# Fitting a nanobody to a pRiA4b Orf3-like protein

An arginine projects from a helix of the target, offering both a positive charge and a long stem to pack against. Nearby loops carry aromatic and acidic side chains. The target is a plasmid pRiA4b Orf3-like domain-containing protein from Alphaproteobacteria, and the binder is a 118-residue nanobody. Every structure and binding effect described here is computed, not measured.

Target sequence: MTADALVILRIELLHTEPLVWRRVAVRGTTSLAALHKIIQAAMGWLDYHLWEFEVEGATYGLPDPDGMDWGRTIKRASTIKLQKLLDAGVETFGYVYDMGDNWEHQIIIERVEAAQPDQPYPQFLGGERRCPPEDCGGVPGYYDFLDDIAEPDKGRGSKKKKEALDWYGGPYDPDDIDEEQIRITLKRIANASRMKKAVNP

Starting nanobody: EVKLVESGGGLVQPGGSLRLSCAASGFNFGYFILGWYRQTPGKQRDLVADIIGIMFPDYGDSVKGRFTISRDNTKNTVYLQMNSLKPEDTAVYYCAARHFFHGAAKYWGQGTQVTVSS

Predicted structure:
Amino acid sequence: MTADALVILRIELLHTEPLVWRRVAVRGTTSLAALHKIIQAAMGWLDYHLWEFEVEGATYGLPDPDGMDWGRTIKRASTIKLQKLLDAGVETFGYVYDMGDNWEHQIIIERVEAAQPDQPYPQFLGGERRCPPEDCGGVPGYYDFLDDIAEPDKGRGSKKKKEALDWYGGPYDPDDIDEEQIRITLKRIANASRMKKAVNP
Amino acid sequence: EVKLVESGGGLVQPGGSLRLSCAASGFNFGYFILGWYRQTPGKQRDLVADIIGIMFPDYGDSVKGRFTISRDNTKNTVYLQMNSLKPEDTAVYYCAARHFFHGAAKYWGQGTQVTVSS
Repeated sequence: MTADALVILRIELLHTEPLVWRRVAVRGTTSLAALHKIIQAAMGWLDYHLWEFEVEGATYGLPDPDGMDWGRTIKRASTIKLQKLLDAGVETFGYVYDMGDNWEHQIIIERVEAAQPDQPYPQFLGGERRCPPEDCGGVPGYYDFLDDIAEPDKGRGSKKKKEALDWYGGPYDPDDIDEEQIRITLKRIANASRMKKAVNP
Repeated sequence: EVKLVESGGGLVQPGGSLRLSCAASGFNFGYFILGWYRQTPGKQRDLVADIIGIMFPDYGDSVKGRFTISRDNTKNTVYLQMNSLKPEDTAVYYCAARHFFHGAAKYWGQGTQVTVSS
């Protein structure tokens, strides 16, 4: 009789060392479509590319409106909620962002608690390592970028560093997740959810 | 060189609509938070709306439900659709941009006047 589960999720970006990860608290009523937005905000992705969840062999995302998914069955992510995964005993599932750069994430259901009625969700619980730059060429491009920005400001490698940062459009600190910005973006998600409930109870 | 150029301001009657545009150049548009601010004489610039990425807008309380911010990264342009305009919306409207991840200083446009009057 727990209609309002709180789900603690760990989000890990695979093939990263040190590991890029986040932890968030979401309601069990969160659809996979809503979870996509939460992952984007928590990681620092900009939501410019296609995405898919992989849950027990099934793919959830945004089906092509014309059915032209090249022989793949893609279920609509808005039609399934985390509670269904919990009821099925799912402990981990996959999330891929950007089919070209192939950013693979593992989503781990760490624990389930009773949600408190007046608390805003989603909530940010922690994380480490800055999200790789969008369009940097996947994991290999990310490591090239890290090597470039680790060069000294003067000397042999300084041109590579400057070029990488100019391409990125600003400074990049691999150890600064920009937690304040994450919380701001998640708060916008929480506020939008409350307005939707108020209009359509 | 960073440039932000607003357009679409003008004179409109109460209850009317305007659409502001801001064309941007000279920076990696996708990594920037885009916004609209407004200023009346003798006051500081107030946030009207901003947008993180394409999916996370936020609005000042006085404009919620009447104004809509959006962006088109293929045109390097941010928009403000203003509906149900009121005389208190009269102000100079400024486009602003700042880098998403570091809270860098804002870049500002020149401003465009919006006047709501009978």

Residues are numbered sequentially along each chain, not by an antibody scheme. Each trial is compared with the working design, the best so far, which is initially the starting nanobody.

## Trial 1

Does p.Met55His make this nanobody a better or a worse binder?

Prediction: Neither; it stays comparable.

In the binder's CDR2 loop, Met55 rests against target Lys37 and Asp47. Histidine keeps both contacts and adds a hydrogen bond to Asp47, while binder Phe100 leaves target Leu46. The exchange brings no net gain, so the mutation is set aside.

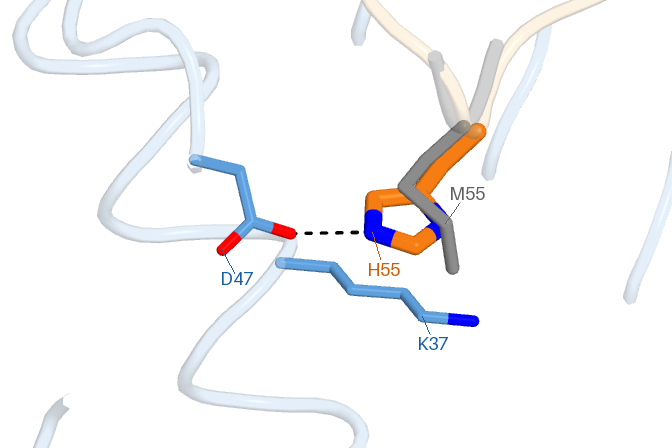
The p.Met55His site with target Lys37 and Asp47, showing the old side chain in gray, the new in orange and target residues in blue. The close-ups each come from a single predicted structure, whose polar contacts are dashed; the text goes by what most predictions agree on, which may be fewer bonds.

## Trial 2

Does p.Gly53Ile strengthen the binder's hold on the target?

Prediction: No, binding gets much weaker.

Gly53 in CDR2 only grazes target Leu46 and Tyr48. Isoleucine packs against Leu46, but other contacts rearrange: binder Asn73 loses its hydrogen bond to target Tyr48, and binder His99 comes off target Tyr168. The loop may need glycine's small size or flexibility, and Gly53 stays.

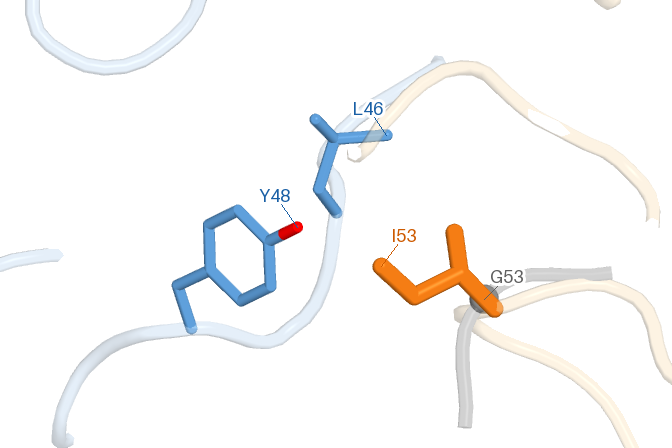
The p.Gly53Ile site with target Leu46 and Tyr48.

## Trial 3

Would p.Ile54Ala hurt the binder's grip?

Prediction: No, it would improve it.

Ile54 in CDR2 lies against target Tyr48. Alanine keeps that contact, adds target Asp47 and forms a backbone-to-backbone hydrogen bond with target Leu46. Binder Phe56 also reaches target Gln40, although binder Asn73 loses its bond to Tyr48. A smaller side chain probably lets the backbones approach. Ala54 enters the working design.

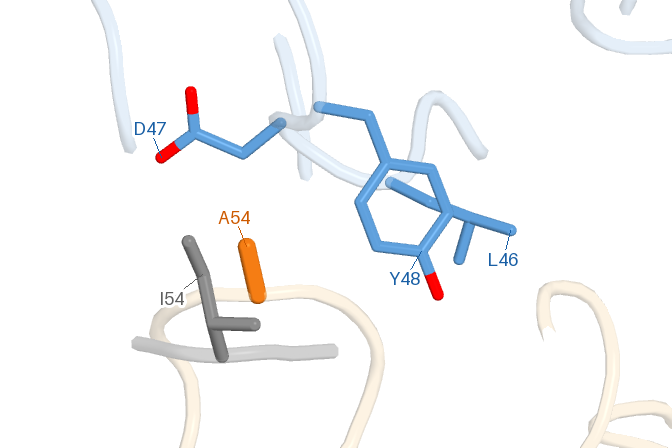
The p.Ile54Ala site with target Leu46, Asp47 and Tyr48.

## Trial 4

Is the nanobody a better or a worse binder with p.Ile52Leu?

Prediction: A much worse binder.

Ile52 in CDR2 leans on target Arg188. Leucine does too and adds target Thr185, while binder Phe56 loses target Gln40. These contacts hardly explain so large a drop, though moving the side chain's branch point outward may spoil the fit. Ile52 stays.

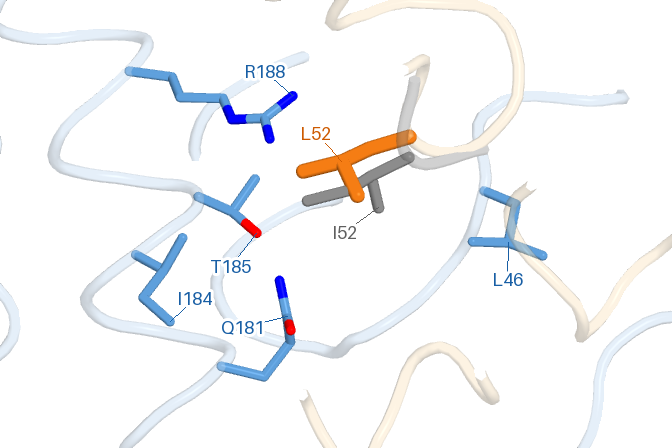
The p.Ile52Leu site with target Leu46, Gln181, Ile184, Thr185 and Arg188.

## Trial 5

Does p.Tyr31Phe tighten the hold on the target?

Prediction: Yes, it strengthens binding greatly.

Tyr31 in CDR1 contacts target Leu46, Pro133, Glu134 and Tyr168, and hydrogen-bonds to the Glu134 backbone. Phenylalanine gives up that bond and Leu46 but gains target Trp167. Elsewhere, binder Phe100 leaves target Gln181. Without a hydroxyl to accommodate, the ring plausibly settles better among the proline and aromatic rings. Phe31 is carried forward.

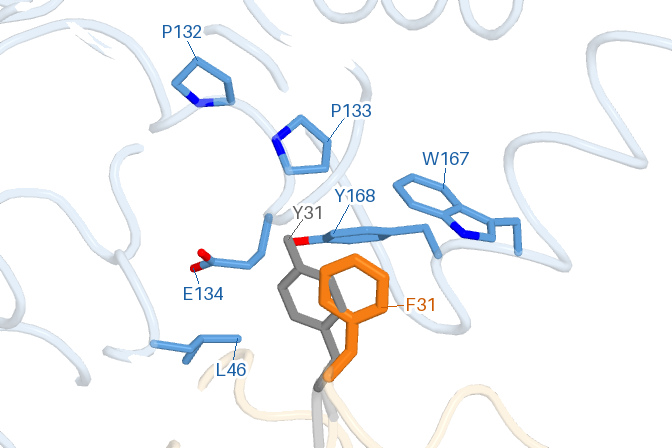
The p.Tyr31Phe site with target Leu46, Pro133, Glu134, Trp167 and Tyr168.

## Trial 6

Would p.Gly103Arg loosen the binder's grip?

Prediction: Yes, it would weaken binding sharply.

Gly103 in CDR3 has no lasting contact with the target. Arginine forms salt bridges with target Asp178 and Glu180, but binder Ala54, Phe56 and His99 lose their packing against target Asp47, Gln40 and Gly170, respectively. The charge pairs may not repay the cost of shedding water and reshaping the loop. Gly103 stays.

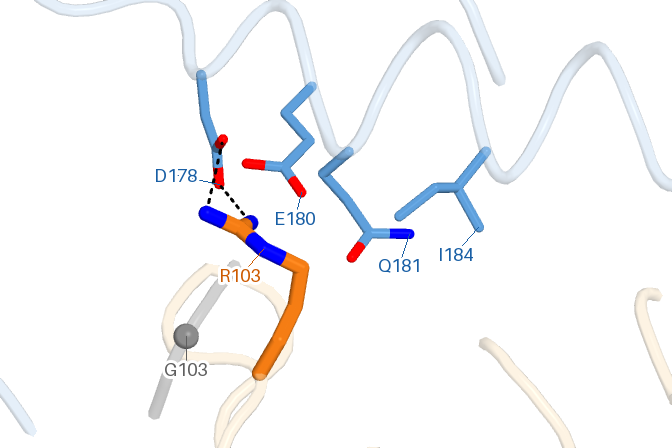
The p.Gly103Arg site with target Asp178, Glu180, Gln181 and Ile184.

## Trial 7

Does p.His99Thr yield a better or a worse binder?

Prediction: A far worse binder.

His99 in CDR3 lies along target Tyr168, Gly169 and Gly170 and hydrogen-bonds to the Tyr168 backbone. Threonine merely brushes Gly169, and binder Asn28, Gly30 and Ala54 lose their hydrogen bonds to the target too. Threonine seems too short to replace a ring that steadies the wider interface. His99 is retained.

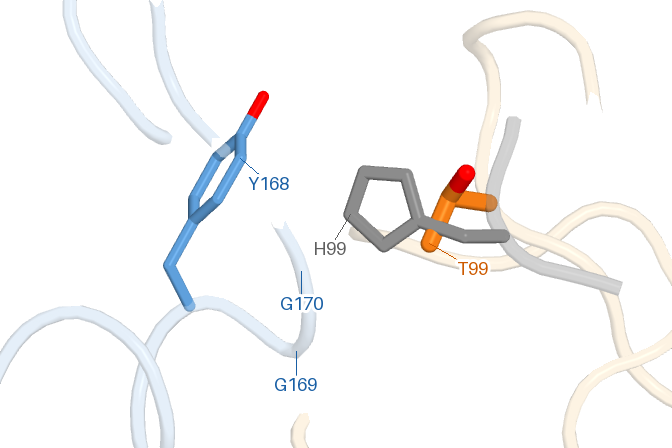
The p.His99Thr site with target Tyr168, Gly169 and Gly170.

## Trial 8

Does p.Phe31Asp strengthen binding?

Prediction: No, it becomes much weaker.

Binder Phe31 nestles among target Pro133, Glu134, Trp167 and Tyr168. Aspartate trades this packing for a hydrogen bond to the Glu134 backbone, placing two negative charges close together. The nanobody shifts, and its Asn28, Gly30 and Ala54 lose their hydrogen bonds. Lost packing and repulsion probably both contribute. Phe31 stays.

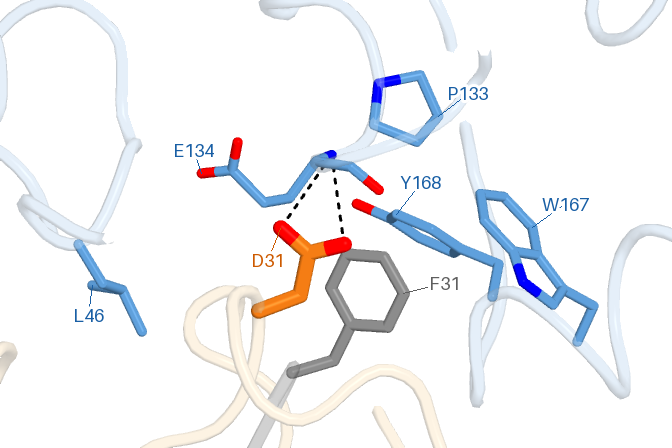
The p.Phe31Asp site with target Pro133, Glu134, Trp167 and Tyr168.

## Trial 9

Would the p.Phe31Asn variant hurt the grip on the target?

Prediction: Yes, it would weaken binding severely.

Where the binder's phenyl ring packs closely, asparagine only skims target Leu46, Glu134 and Tyr168. The nanobody again shifts and loses the same hydrogen bonds. Because asparagine is neutral, charge cannot explain both results, and the missing ring is the likelier common cause. The working design keeps Phe31.

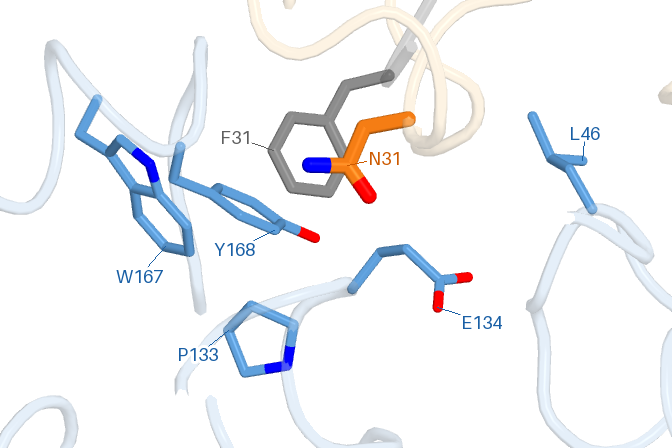
The p.Phe31Asn site with target Leu46, Pro133, Glu134, Trp167 and Tyr168.

## Trial 10

Does p.Gly30Met + p.Met55Ser turn the nanobody into a better or a worse binder?

Prediction: A better binder.

In CDR1, Met30 keeps glycine's backbone hydrogen bond to target Tyr48 and adds packing against target Tyr48, Asp135 and Trp167. In CDR2, Ser55 keeps methionine's contact with target Asp47 and adds a hydrogen bond to it, while binder Ala54 loses its packing there. Either mutation could be responsible, since neither is tested alone. Both join the working design.

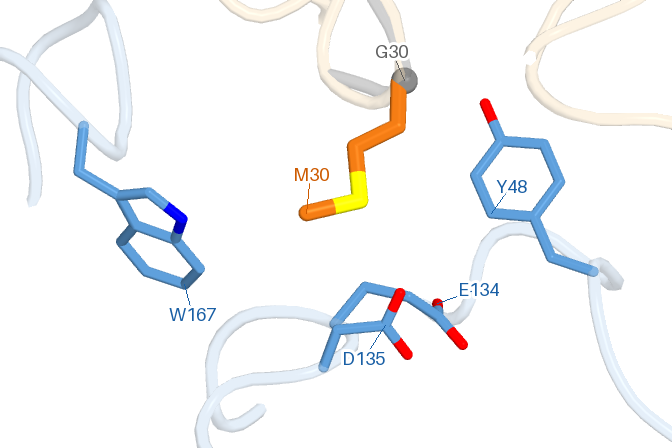
The p.Gly30Met site with target Tyr48, Glu134, Asp135 and Trp167.

## Trial 11

Does p.Phe32Tyr + p.Phe100Tyr strengthen the binder's hold?

Prediction: No, binding stays roughly where it is.

Phe32 in CDR1 scarcely reaches target Gly169, whereas tyrosine hydrogen-bonds to its backbone. In CDR3, Tyr100 preserves phenylalanine's contact with target Leu46 and bonds to target Tyr168. The new bonds may simply replace bonds to water, or the mutations may offset each other. Neither is kept.

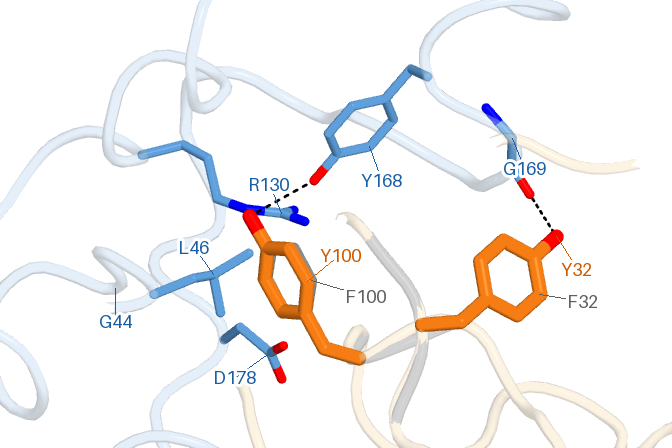
The p.Phe32Tyr + p.Phe100Tyr sites with target Leu46, Arg130, Tyr168 and Gly169.

## Trial 12

Would p.Asn28Phe + p.Phe32Thr harm the binder's grip?

Prediction: Yes, it would weaken it greatly.

Asn28 in CDR1 hydrogen-bonds to the backbone of target Trp167, but phenylalanine there finds no stable partner. Binder position 32 swaps a faint contact with target Gly169 for one with target Leu46. Binder Met30 also loses its bond to target Tyr48, and binder Phe31 leaves target Pro133. CDR1 appears unsettled, though the blame cannot be divided. Both mutations are dropped.

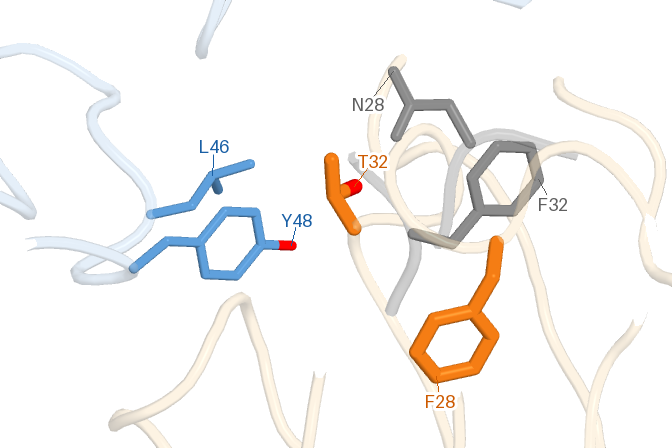
The p.Asn28Phe + p.Phe32Thr sites with target Leu46 and Tyr48, the old binder superimposed on the new pose.

## Trial 13

Is the binder better or worse with p.Asp58Leu?

Prediction: Neither; it remains comparable.

Asp58 in CDR2 rests against target Arg188, and leucine does the same. A negative charge seems dispensable here, perhaps because binder Asp50 supplies the salt bridge to that arginine. The working design keeps Asp58.

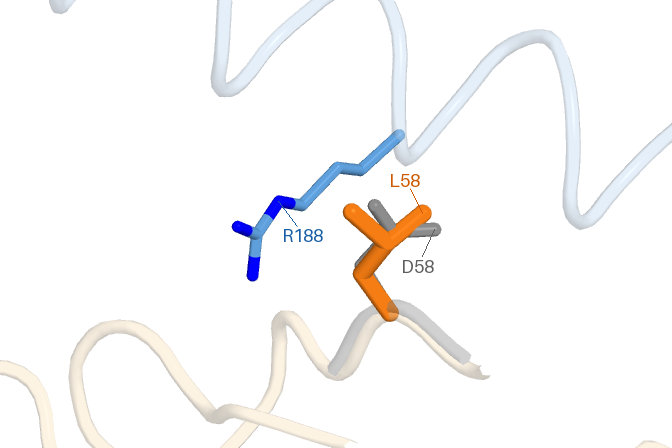
The p.Asp58Leu site with target Arg188.

## Trial 14

Does p.Ile52Val give a stronger hold on the target?

Prediction: No, binding stays about the same.

Binder Ile52 presses on target Arg188, while the shorter valine only lightly meets target Leu46, Gln181, Thr185 and Arg188. Valine and isoleucine both branch at the beta carbon and leucine does not, which suggests that shape matters more here than the extent of contact. Ile52 remains.

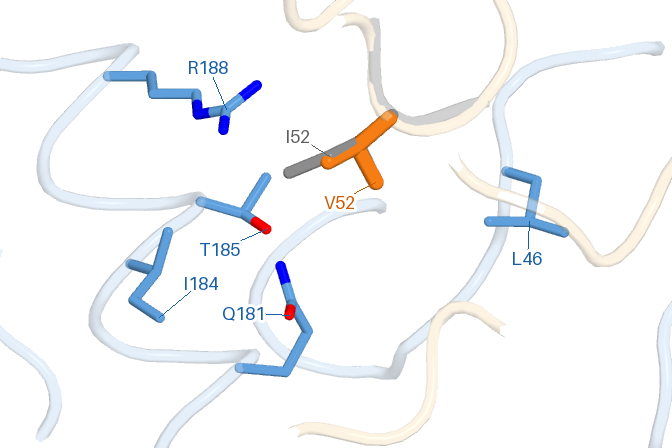
The p.Ile52Val site with target Leu46, Gln181, Thr185 and Arg188.

## Trial 15

Would p.Asp58Met hurt the binder's grip?

Prediction: No, binding should hold steady.

Like aspartate and leucine, methionine at this CDR2 position lies against target Arg188. Binder His102 loses contact with target Gln181 at no evident cost. The position appears tolerant, and Asp58 stays.

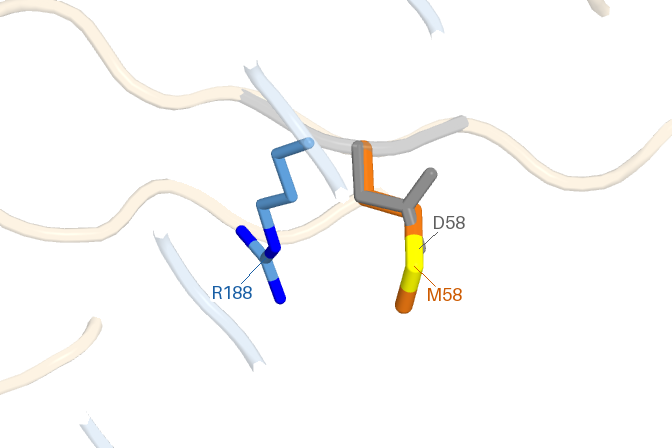
The p.Asp58Met site with target Arg188.

## The resulting design

The best design overall carries p.Gly30Met + p.Tyr31Phe + p.Ile54Ala + p.Met55Ser. It is predicted to bind far better than the starting nanobody, and its interface is modelled with confidence.

Final sequence: EVKLVESGGGLVQPGGSLRLSCAASGFNFMFFILGWYRQTPGKQRDLVADIIGASFPDYGDSVKGRFTISRDNTKNTVYLQMNSLKPEDTAVYYCAARHFFHGAAKYWGQGTQVTVSS

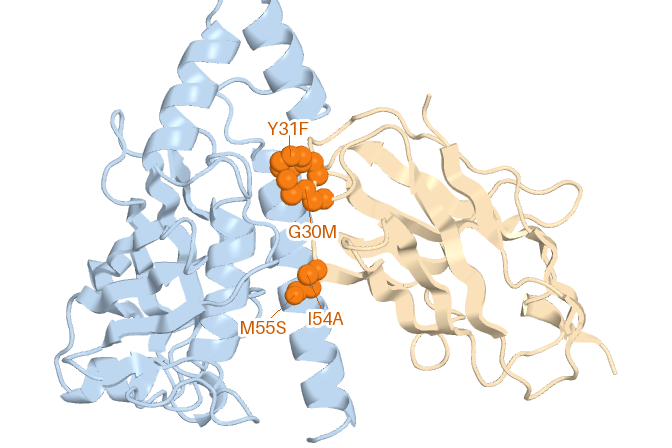
The final complex, with the target in pale blue, the binder in pale orange and side chains that differ from the start as orange spheres.

## What this target wants

In CDR1, the predictions favor phenylalanine at position 31, set among target Pro133, Glu134, Trp167 and Tyr168. Binder Asn28 and, from CDR3, His99 hydrogen-bond to the backbone of the target's Trp167–Tyr168 stretch. Both look worth preserving, although Asn28 is changed only as part of a pair.

In CDR2, they favor glycine at 53, a small alanine at 54 beside the backbone of target Leu46, and a beta-branched residue at 52. Binder Met30 and Ser55 are favored together, providing packing around target Tyr48 and a hydrogen bond to target Asp47. Binder Asp50 and Phe56 engage the helix bearing target Arg188, but no trial tests them. Binder position 58 accepts acidic or hydrophobic side chains.

The predictions argue against small polar residues at binder position 31, leucine at 52, threonine at 99, and bulky replacements for the glycines at 53 and 103. An added hydrogen bond or salt bridge does not by itself ensure better predicted binding, especially when existing contacts are lost along the way.